# Side-chain changes in a nanobody directed at a DUF5678 protein

A phenylalanine projects from a helix of the target, a DUF5678 domain-containing protein, with a hydrophobic strand nearby and a row of basic side chains further along the helix.

Target sequence: MGLQKIQAETVITLQTDLTQDLKKLAACQRVPPDEIVTIALRRYMRQLQEQKIQKEAKSFRAMHTELVKQYQGQVVAIHEGQVVDHDEDFTALHRRVRKRFGHTAVLLRRVGPDPERVLTFRSPRFERGGA

Starting nanobody: QVQLVESGGGSVQAGGSLRLSCAASGSIFRFDIMGWYRQAPGKQRELVAAISDEGYTDYADFVKGRFTISRDNAKNTVYLQMNSLKPEDTAVYYCKATRLLDDDSDETENYWGQGTQVTVSS

The predicted pose of the binder on its target:
């Protein structure tokens, strides 16, 4: 009998010109088309997660005065503009957040006395560090 | 067999800079958290900085913006840019990598490098 696990398949219809462009790119790169799609989709999903984190960081800065009163010295987890968890231990918090929220982006940030400076401070360009 | 290989340590005068690197070899998986700890003679090992695979960072209070942690997930490598070094930063710096296991027990696997010496002279 066939003992292979069969993954559920999802059929997605692409626009005709996109399909042709994908086939052309796959041939040019000598890479299977499904691999190209996988890479592109993961990149897009990462971009969306980064955008969400930027939004949550904005919320953190806006809430910072209140966060210091309640959570100074702790790491907070922020999701949809709300503190959803906190811990003194970054690793412990990360584990719980990943378990609860999976791949949904949730900001983890330690609450220090200073809000993250956006700055008037000149350092980043002077270091020339590319990474 | 996973090994963490640190580099970039050395001696520098106060006010100077060093960049530490730690590459994981022998691993086919991405670590959930990578970081740096340090231990000065006669003191306990202490966290310097940690970074998650999503890029979230945690820094010890004594860092005060002088150090920056970063990572390259494709290379399984973590970096520590140390600026404005002080003699009290003199220590052995250890790389740590943590894998959060996705099984019934919620176990973690922790891996440590052998350390790299950083010496800051006045």
């Amino acid at each position: 009998m066939g003992l292979q696990k069969i993954q559920a398949e999802t059929v997605i219809t692409l626009q005709t010109d996109l399909t042709q462009d994908l086939k052309k790119l796959a041939a040019c790169q000598r890479v299977p088309p499904d691999e190209i799609v996988t890479i592109a989709l993961r990149r897009y999903m990462r971009q969306l997660q980064e955008q969400k984190i930027q939004k949550e960081a904005k919320s953190f800065r806006a809430m910072h005065t209140e966060l210091v009163k309640q959570y100074q010295g702790q790491v907070v987890a922020i999701h949809e503009g709300q503190v959803v968890d906190h811990d003194e231990d970054f690793t412990a918090l990360h584990r719980r957040v990943r378990k609860r929220f999976g791949h949904t982006a949730v900001l983890l940030r330690r609450v220090g006395p200073d809000p993250e400076r956006v700055l008037t401070f000149r350092s980043p360009r002077f270091e020339r560090g590319g990474a | 067999q996973v090994q963490l290989v640190e580099s970039g340590g050395g001696s520098v005068q106060a006010g100077g800079s060093l960049r530490l690197s730690c590459a994981a070899s022998g691993s086919i998986f991405r670590f959930d958290i990578m970081g740096w700890y340090r231990q000065a003679p006669g003191k306990q090992r202490e966290l310097v900085a940690a970074i998650s695979d999503e890029g979230y960072t945690d820094y010890a209070d004594f860092v005060k913006g002088r150090f920056t942690i970063s990572r390259d997930n494709a290379k399984n490598t973590v970096y520590l840019q140390m600026n404005s070094l002080k003699p009290e930063d003199t220590a052995v710096y250890y790389c740590k990598a943590t894998r959060l296991l996705d099984d019934d027990s919620d176990e973690t696997e922790n891996y440590w490098g052998q350390g790299t010496q950083v010496t800051v002279s006045s």

Numbering is sequential along each chain and follows no antibody scheme. All structures and effects of sequence changes are computed predictions, not measurements.

Initially, binder Ile33, Ala50, Tyr56 and Asp58 surround that phenylalanine, target Phe90. Binder Asp32, Asp58 and Asp106 form salt bridges with target Arg98, Arg110 and Lys99, respectively.

(1) D32L+Y56E+T108S replaces binder Asp32, paired with target Arg98; Tyr56, lying against target Ile53, Phe90 and Val106 to Leu108; and Thr108, which grazes target Arg95. Predicted binding is about unchanged, and the starting design is retained. The variant cannot be placed reliably, so contacts do not explain this tolerance.

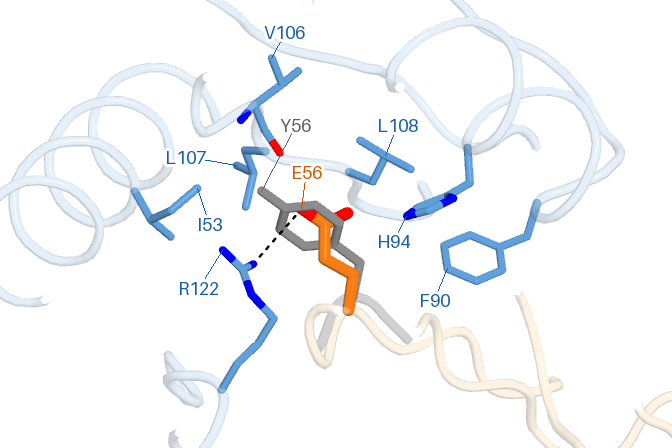
Y56E near target Phe90 and Val106, with the old side chain gray, the new one orange and target residues blue. The close-ups each come from a single predicted structure, whose polar contacts are dashed; a bond that most other predictions lack is treated as absent in the text.

(2) L100F alters a CDR3 leucine that rests against target Arg95. Predicted binding is improved, and the change is carried forward. In a shifted pose, Phe100 also reaches target Thr91, while binder Ser52 and Ser105 gain hydrogen bonds to target His94 and Arg95, respectively. The broader ring probably covers the helix more fully.

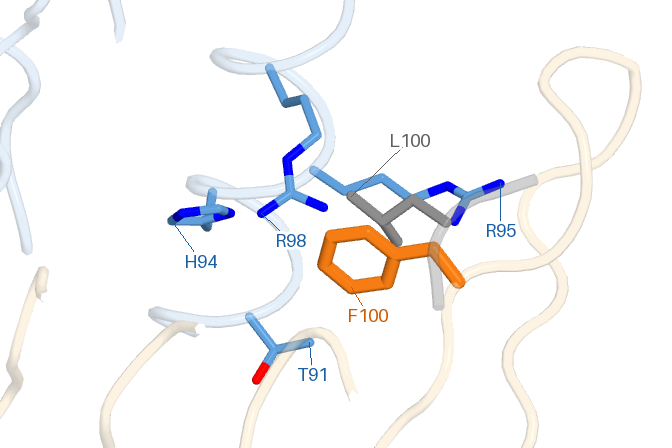
L100F beside target Thr91, His94, Arg95 and Arg98.

(3) D53N+E54Q+D58E acts on CDR2, where Asp53 and Glu54 pair with target Arg98, and Asp58 meets target Phe90 and Arg110. A large predicted loss follows, and the variant is discarded. No dependable pose emerges. Neutralizing carboxylates that face an arginine may be costly, although the longer side chain at 58 could also contribute.

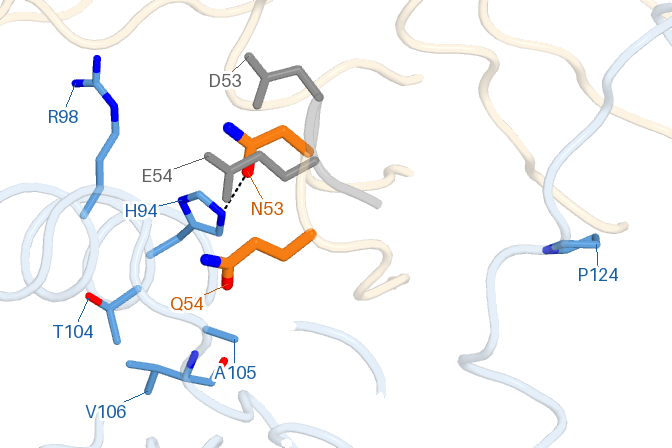
D53N+E54Q near target His94 and Arg98.

(4) Y59I exchanges a CDR2 tyrosine that contacts target Val118. The calculation has no clear preference, so tyrosine stays. Ile59 finds no stable partner, and binder Phe100 leaves target Thr91 as the pose moves, suggesting that neither lost contact is essential.

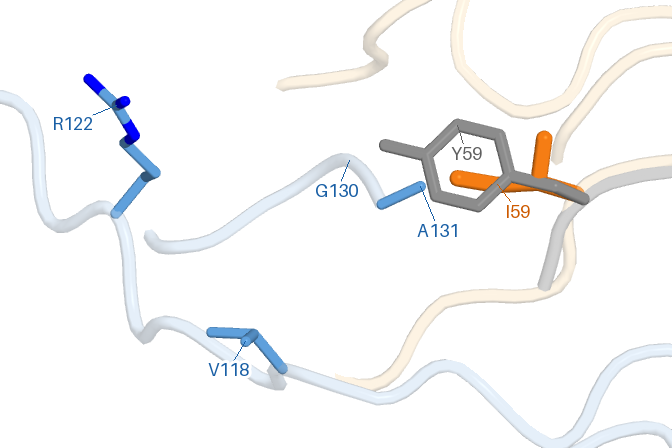
Y59I with target Val118 and Arg122.

(5) S52Q+T57E+D102E involves binder Ser52, hydrogen-bonded to target His94; Thr57, at the edge of target Phe90 and Leu108; and Asp102, which has no lasting contact. Predicted binding is much weaker, and the changes are dropped. The pose is uncertain, but longer side chains may crowd CDR2 against the target.

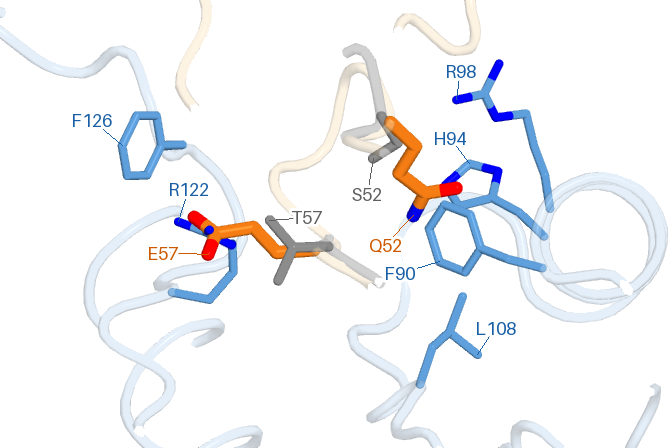
S52Q+T57E overlaid on the earlier pose, near target Phe90, His94 and Leu108.

(6) A50F+T98D+T108H replaces binder Ala50, which sits against target Phe90, along with Thr98 and Thr108, which brush target Thr91 and Arg95, respectively. The calculation strongly disfavors the variant, which is set aside without a reliable pose. A ring may not fit where alanine did, though the other changes could share responsibility.

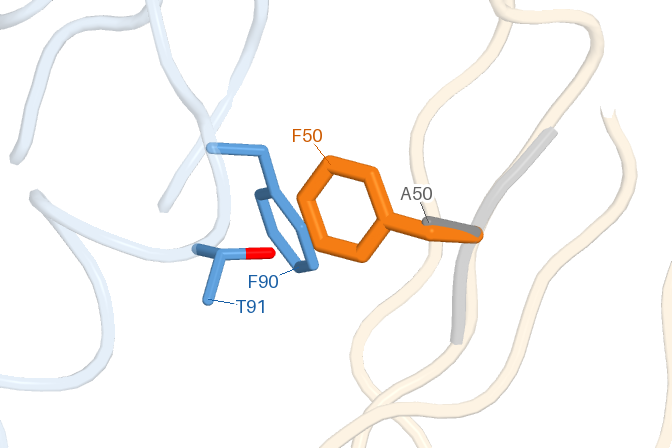
A50F overlaid on the earlier pose, with target Phe90 and Thr91.

(7) Y56N changes the CDR2 tyrosine that touches target Ile53, Phe90, His94 and Leu108 and hydrogen-bonds to the backbone of target Val106. The predicted gain is large, making this the best design so far. Asn56 contacts target Phe90, Leu107 and Leu108 and bonds to the backbones of both Val106 and Leu108. As the pose adjusts, binder Asp53 takes over from Ser52 in bonding to target His94. A short amide, able to donate and accept hydrogen bonds, plausibly matches this exposed backbone better than a bulky phenol.

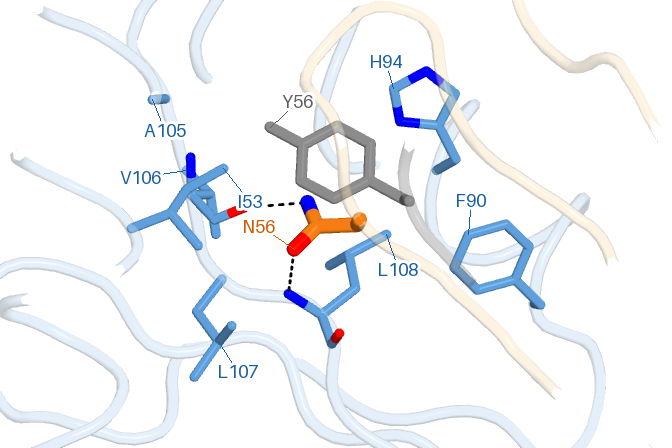
Y56N against target Phe90, Val106, Leu107 and Leu108.

(8) R30I removes a CDR1 arginine with no persistent target partner. Predicted binding is essentially the same, and arginine is kept. Ile30 also lacks a partner, which may explain the indifference. Contacts appear elsewhere, including binder Arg66 with target Thr120, without evident benefit.

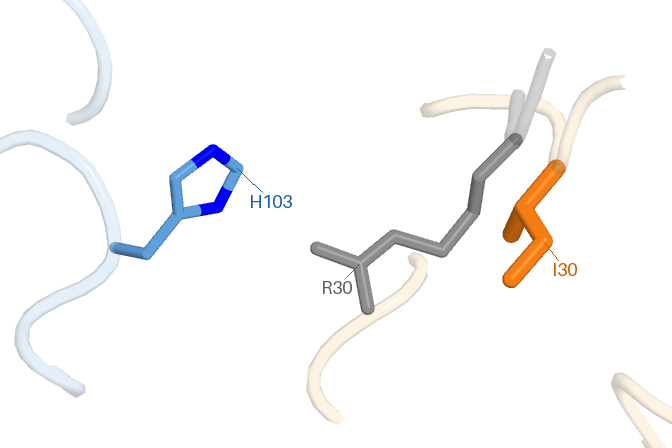
R30I with target His103.

(9) D32Y replaces the CDR1 aspartate that pairs with target Arg98 and shares a backbone hydrogen bond with target His94. Predicted binding is sharply reduced, so aspartate remains. No trustworthy pose is obtained. Lost charge pairing may matter, but leucine was tolerated among the changes of variant 1, so the ring's bulk or the altered background may also count.

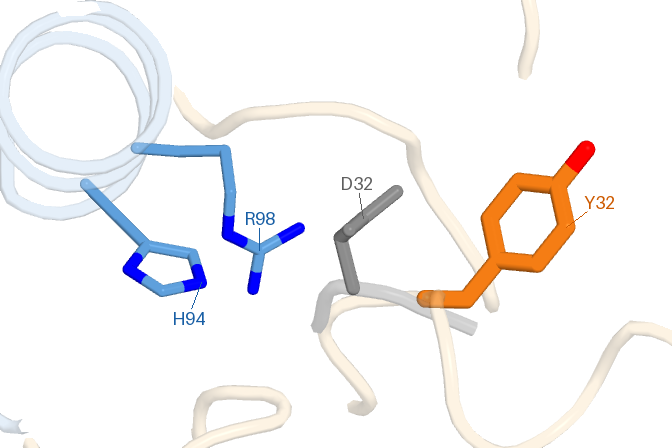
D32Y overlaid on the earlier pose, beside target His94 and Arg98.

(10) S52R+N56G+D58Q alters binder residues around target Phe90 that also engage target His94, the strand backbone and Arg110, respectively. The result is a large predicted loss, and nothing is retained. Without a settled pose, crowding by arginine, loss of the amide and loss of the salt bridge all remain possible causes.

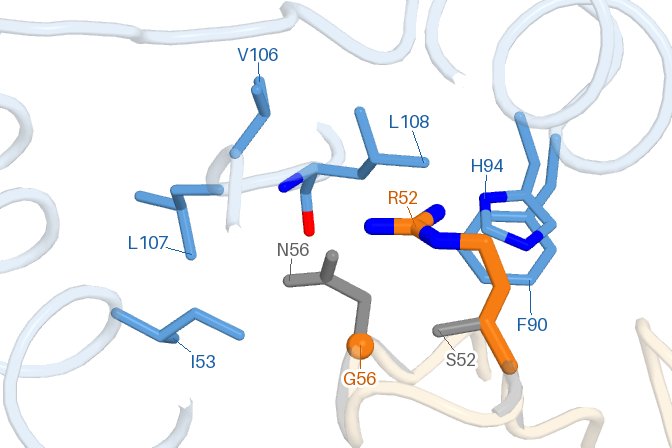
S52R+N56G overlaid on the earlier pose, near target Phe90, His94 and Leu108.

(11) I33P+S52N+L101M affects binder Ile33 and Ser52, both against target Phe90 and His94, and Leu101, which has a backbone hydrogen bond with target Arg95. Predicted binding is far weaker, and the variant is rejected. Pro33 and Met101 lose steady contact, Asn52 only skims His94, and salt bridges from binder Asp53 and Asp106 disappear in the shifted pose. Proline may remove central packing or distort CDR1, but its effect is not isolated.

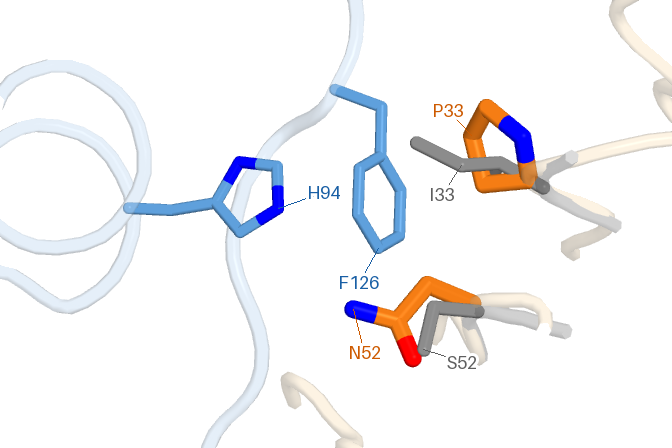
I33P+S52N with the old binder overlaid on the new pose, near target His94 and Phe126.

(12) L101F changes only the CDR3 leucine with that backbone bond to target Arg95. With predicted binding about level, leucine is retained. Phe101 preserves the bond, as expected if its side chain matters little, although binder Asp106 loses its salt bridge to Arg95.

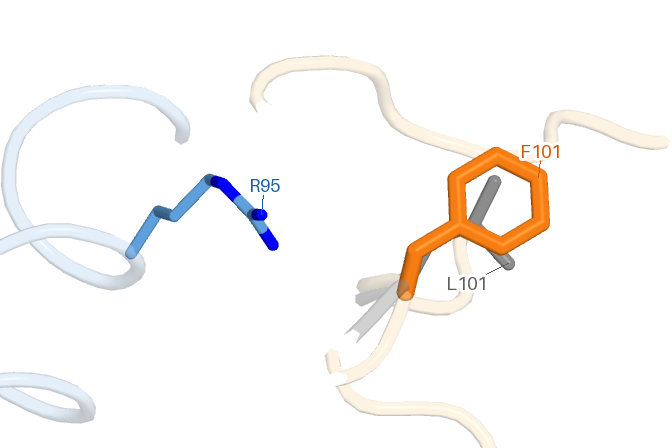
L101F beside target Arg95.

(13) T57V removes a CDR2 hydroxyl from a residue hydrogen-bonded to target Arg117. There is no appreciable predicted gain or loss, and threonine stays. Val57 lacks the bond and only grazes target Phe90 and Leu108, so that bond appears dispensable.

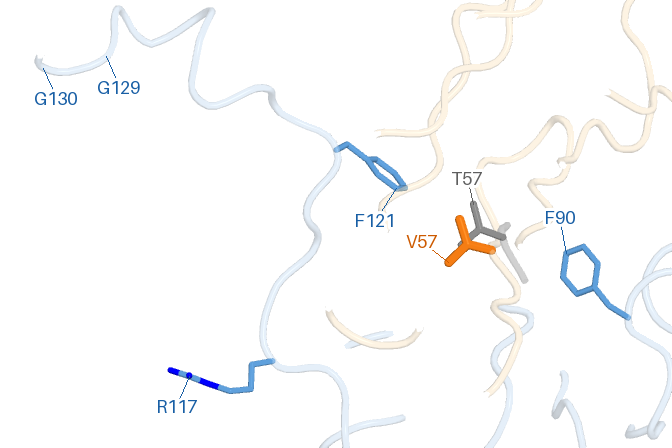
T57V with target Phe90 and Arg117.

(14) E54V+T98I+E107D replaces binder Glu54, now only loosely touching target Arg98 and its surroundings; Thr98, without a steady partner; and Glu107, which has a backbone hydrogen bond with target Arg95. Predicted binding is stronger, and all three changes are adopted. Val54 gains a backbone bond with target Arg46, Ile98 brushes target Thr91, and Asp107 keeps the Arg95 bond. The shifted pose also brings binder Phe100 onto target Arg98. This reseating may underlie the gain, which cannot be assigned to one change.

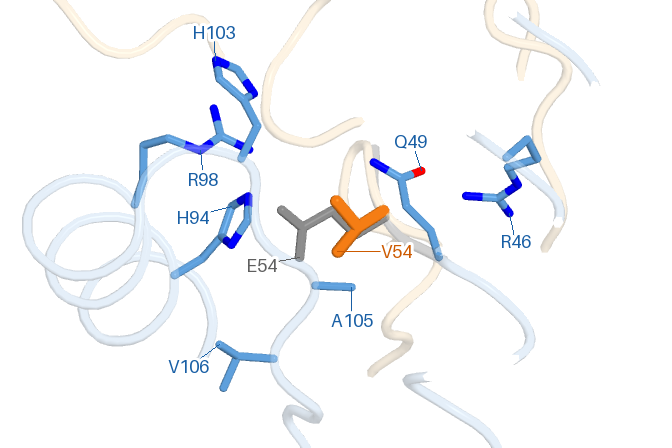
E54V near target Arg46, Gln49 and Arg98.

(15) N56R replaces the binder asparagine bonded to the backbones of target Val106 and Leu108. The calculation disfavors it, and asparagine is kept. Arg56 retains the Val106 bond and adds one to target His94, but the Leu108 bond is lost, as is the salt bridge between binder Asp106 and target Lys99. The long cationic side chain probably fits the strand less well.

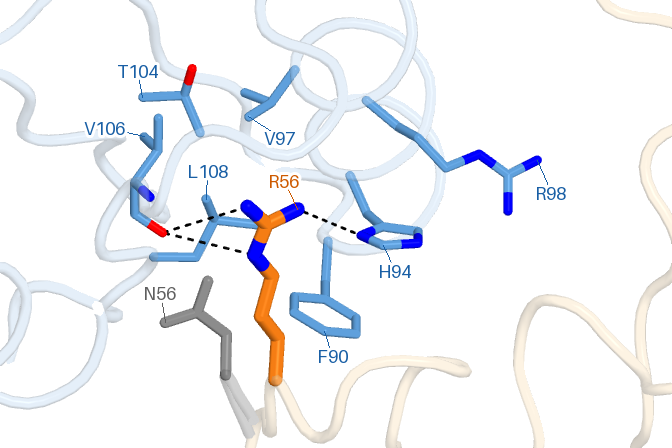
N56R among target Phe90, His94, Val106 and Leu108.

The best design overall is variant 14, which carries E54V+Y56N+T98I+L100F+E107D. Its modelled interface is confident, and its predicted binding is much stronger than that of the starting nanobody.

Final sequence: QVQLVESGGGSVQAGGSLRLSCAASGSIFRFDIMGWYRQAPGKQRELVAAISDVGNTDYADFVKGRFTISRDNAKNTVYLQMNSLKPEDTAVYYCKAIRFLDDDSDDTENYWGQGTQVTVSS

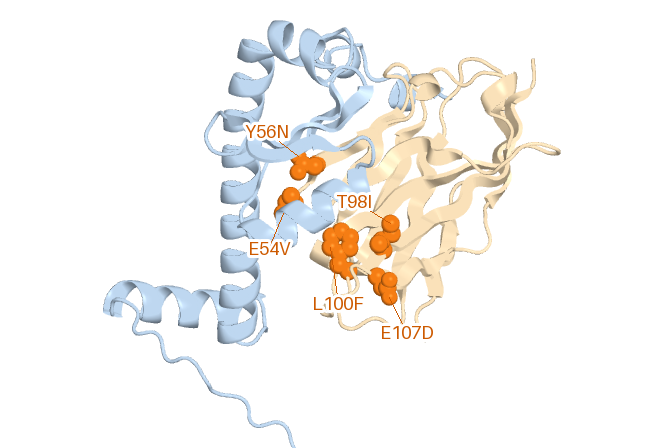
The final complex, with the target pale blue, the binder pale orange and side chains that differ from the start as orange spheres.

The predictions favor a binder with asparagine at 56 to hydrogen-bond to the backbone of target Val106 and Leu108, and phenylalanine at 100 to lie across target His94, Arg95 and Arg98. Single changes support both preferences. Evidence mostly from combined changes favors hydrophobic Ile33 and small Ala50 and Ser52 around target Phe90 and His94, together with the set Val54, Ile98 and Asp107. The preferred model keeps aspartates at 32 and 53 for target Arg98, at 58 for Arg110, and at 106 for Arg95 and Lys99. Binder positions 30, 57, 59 and 101 tolerate the single changes tried. The calculations argue against tyrosine at 32, arginine at 56, and combinations that enlarge 50 or 52, place proline at 33 or neutralize the CDR2 aspartates.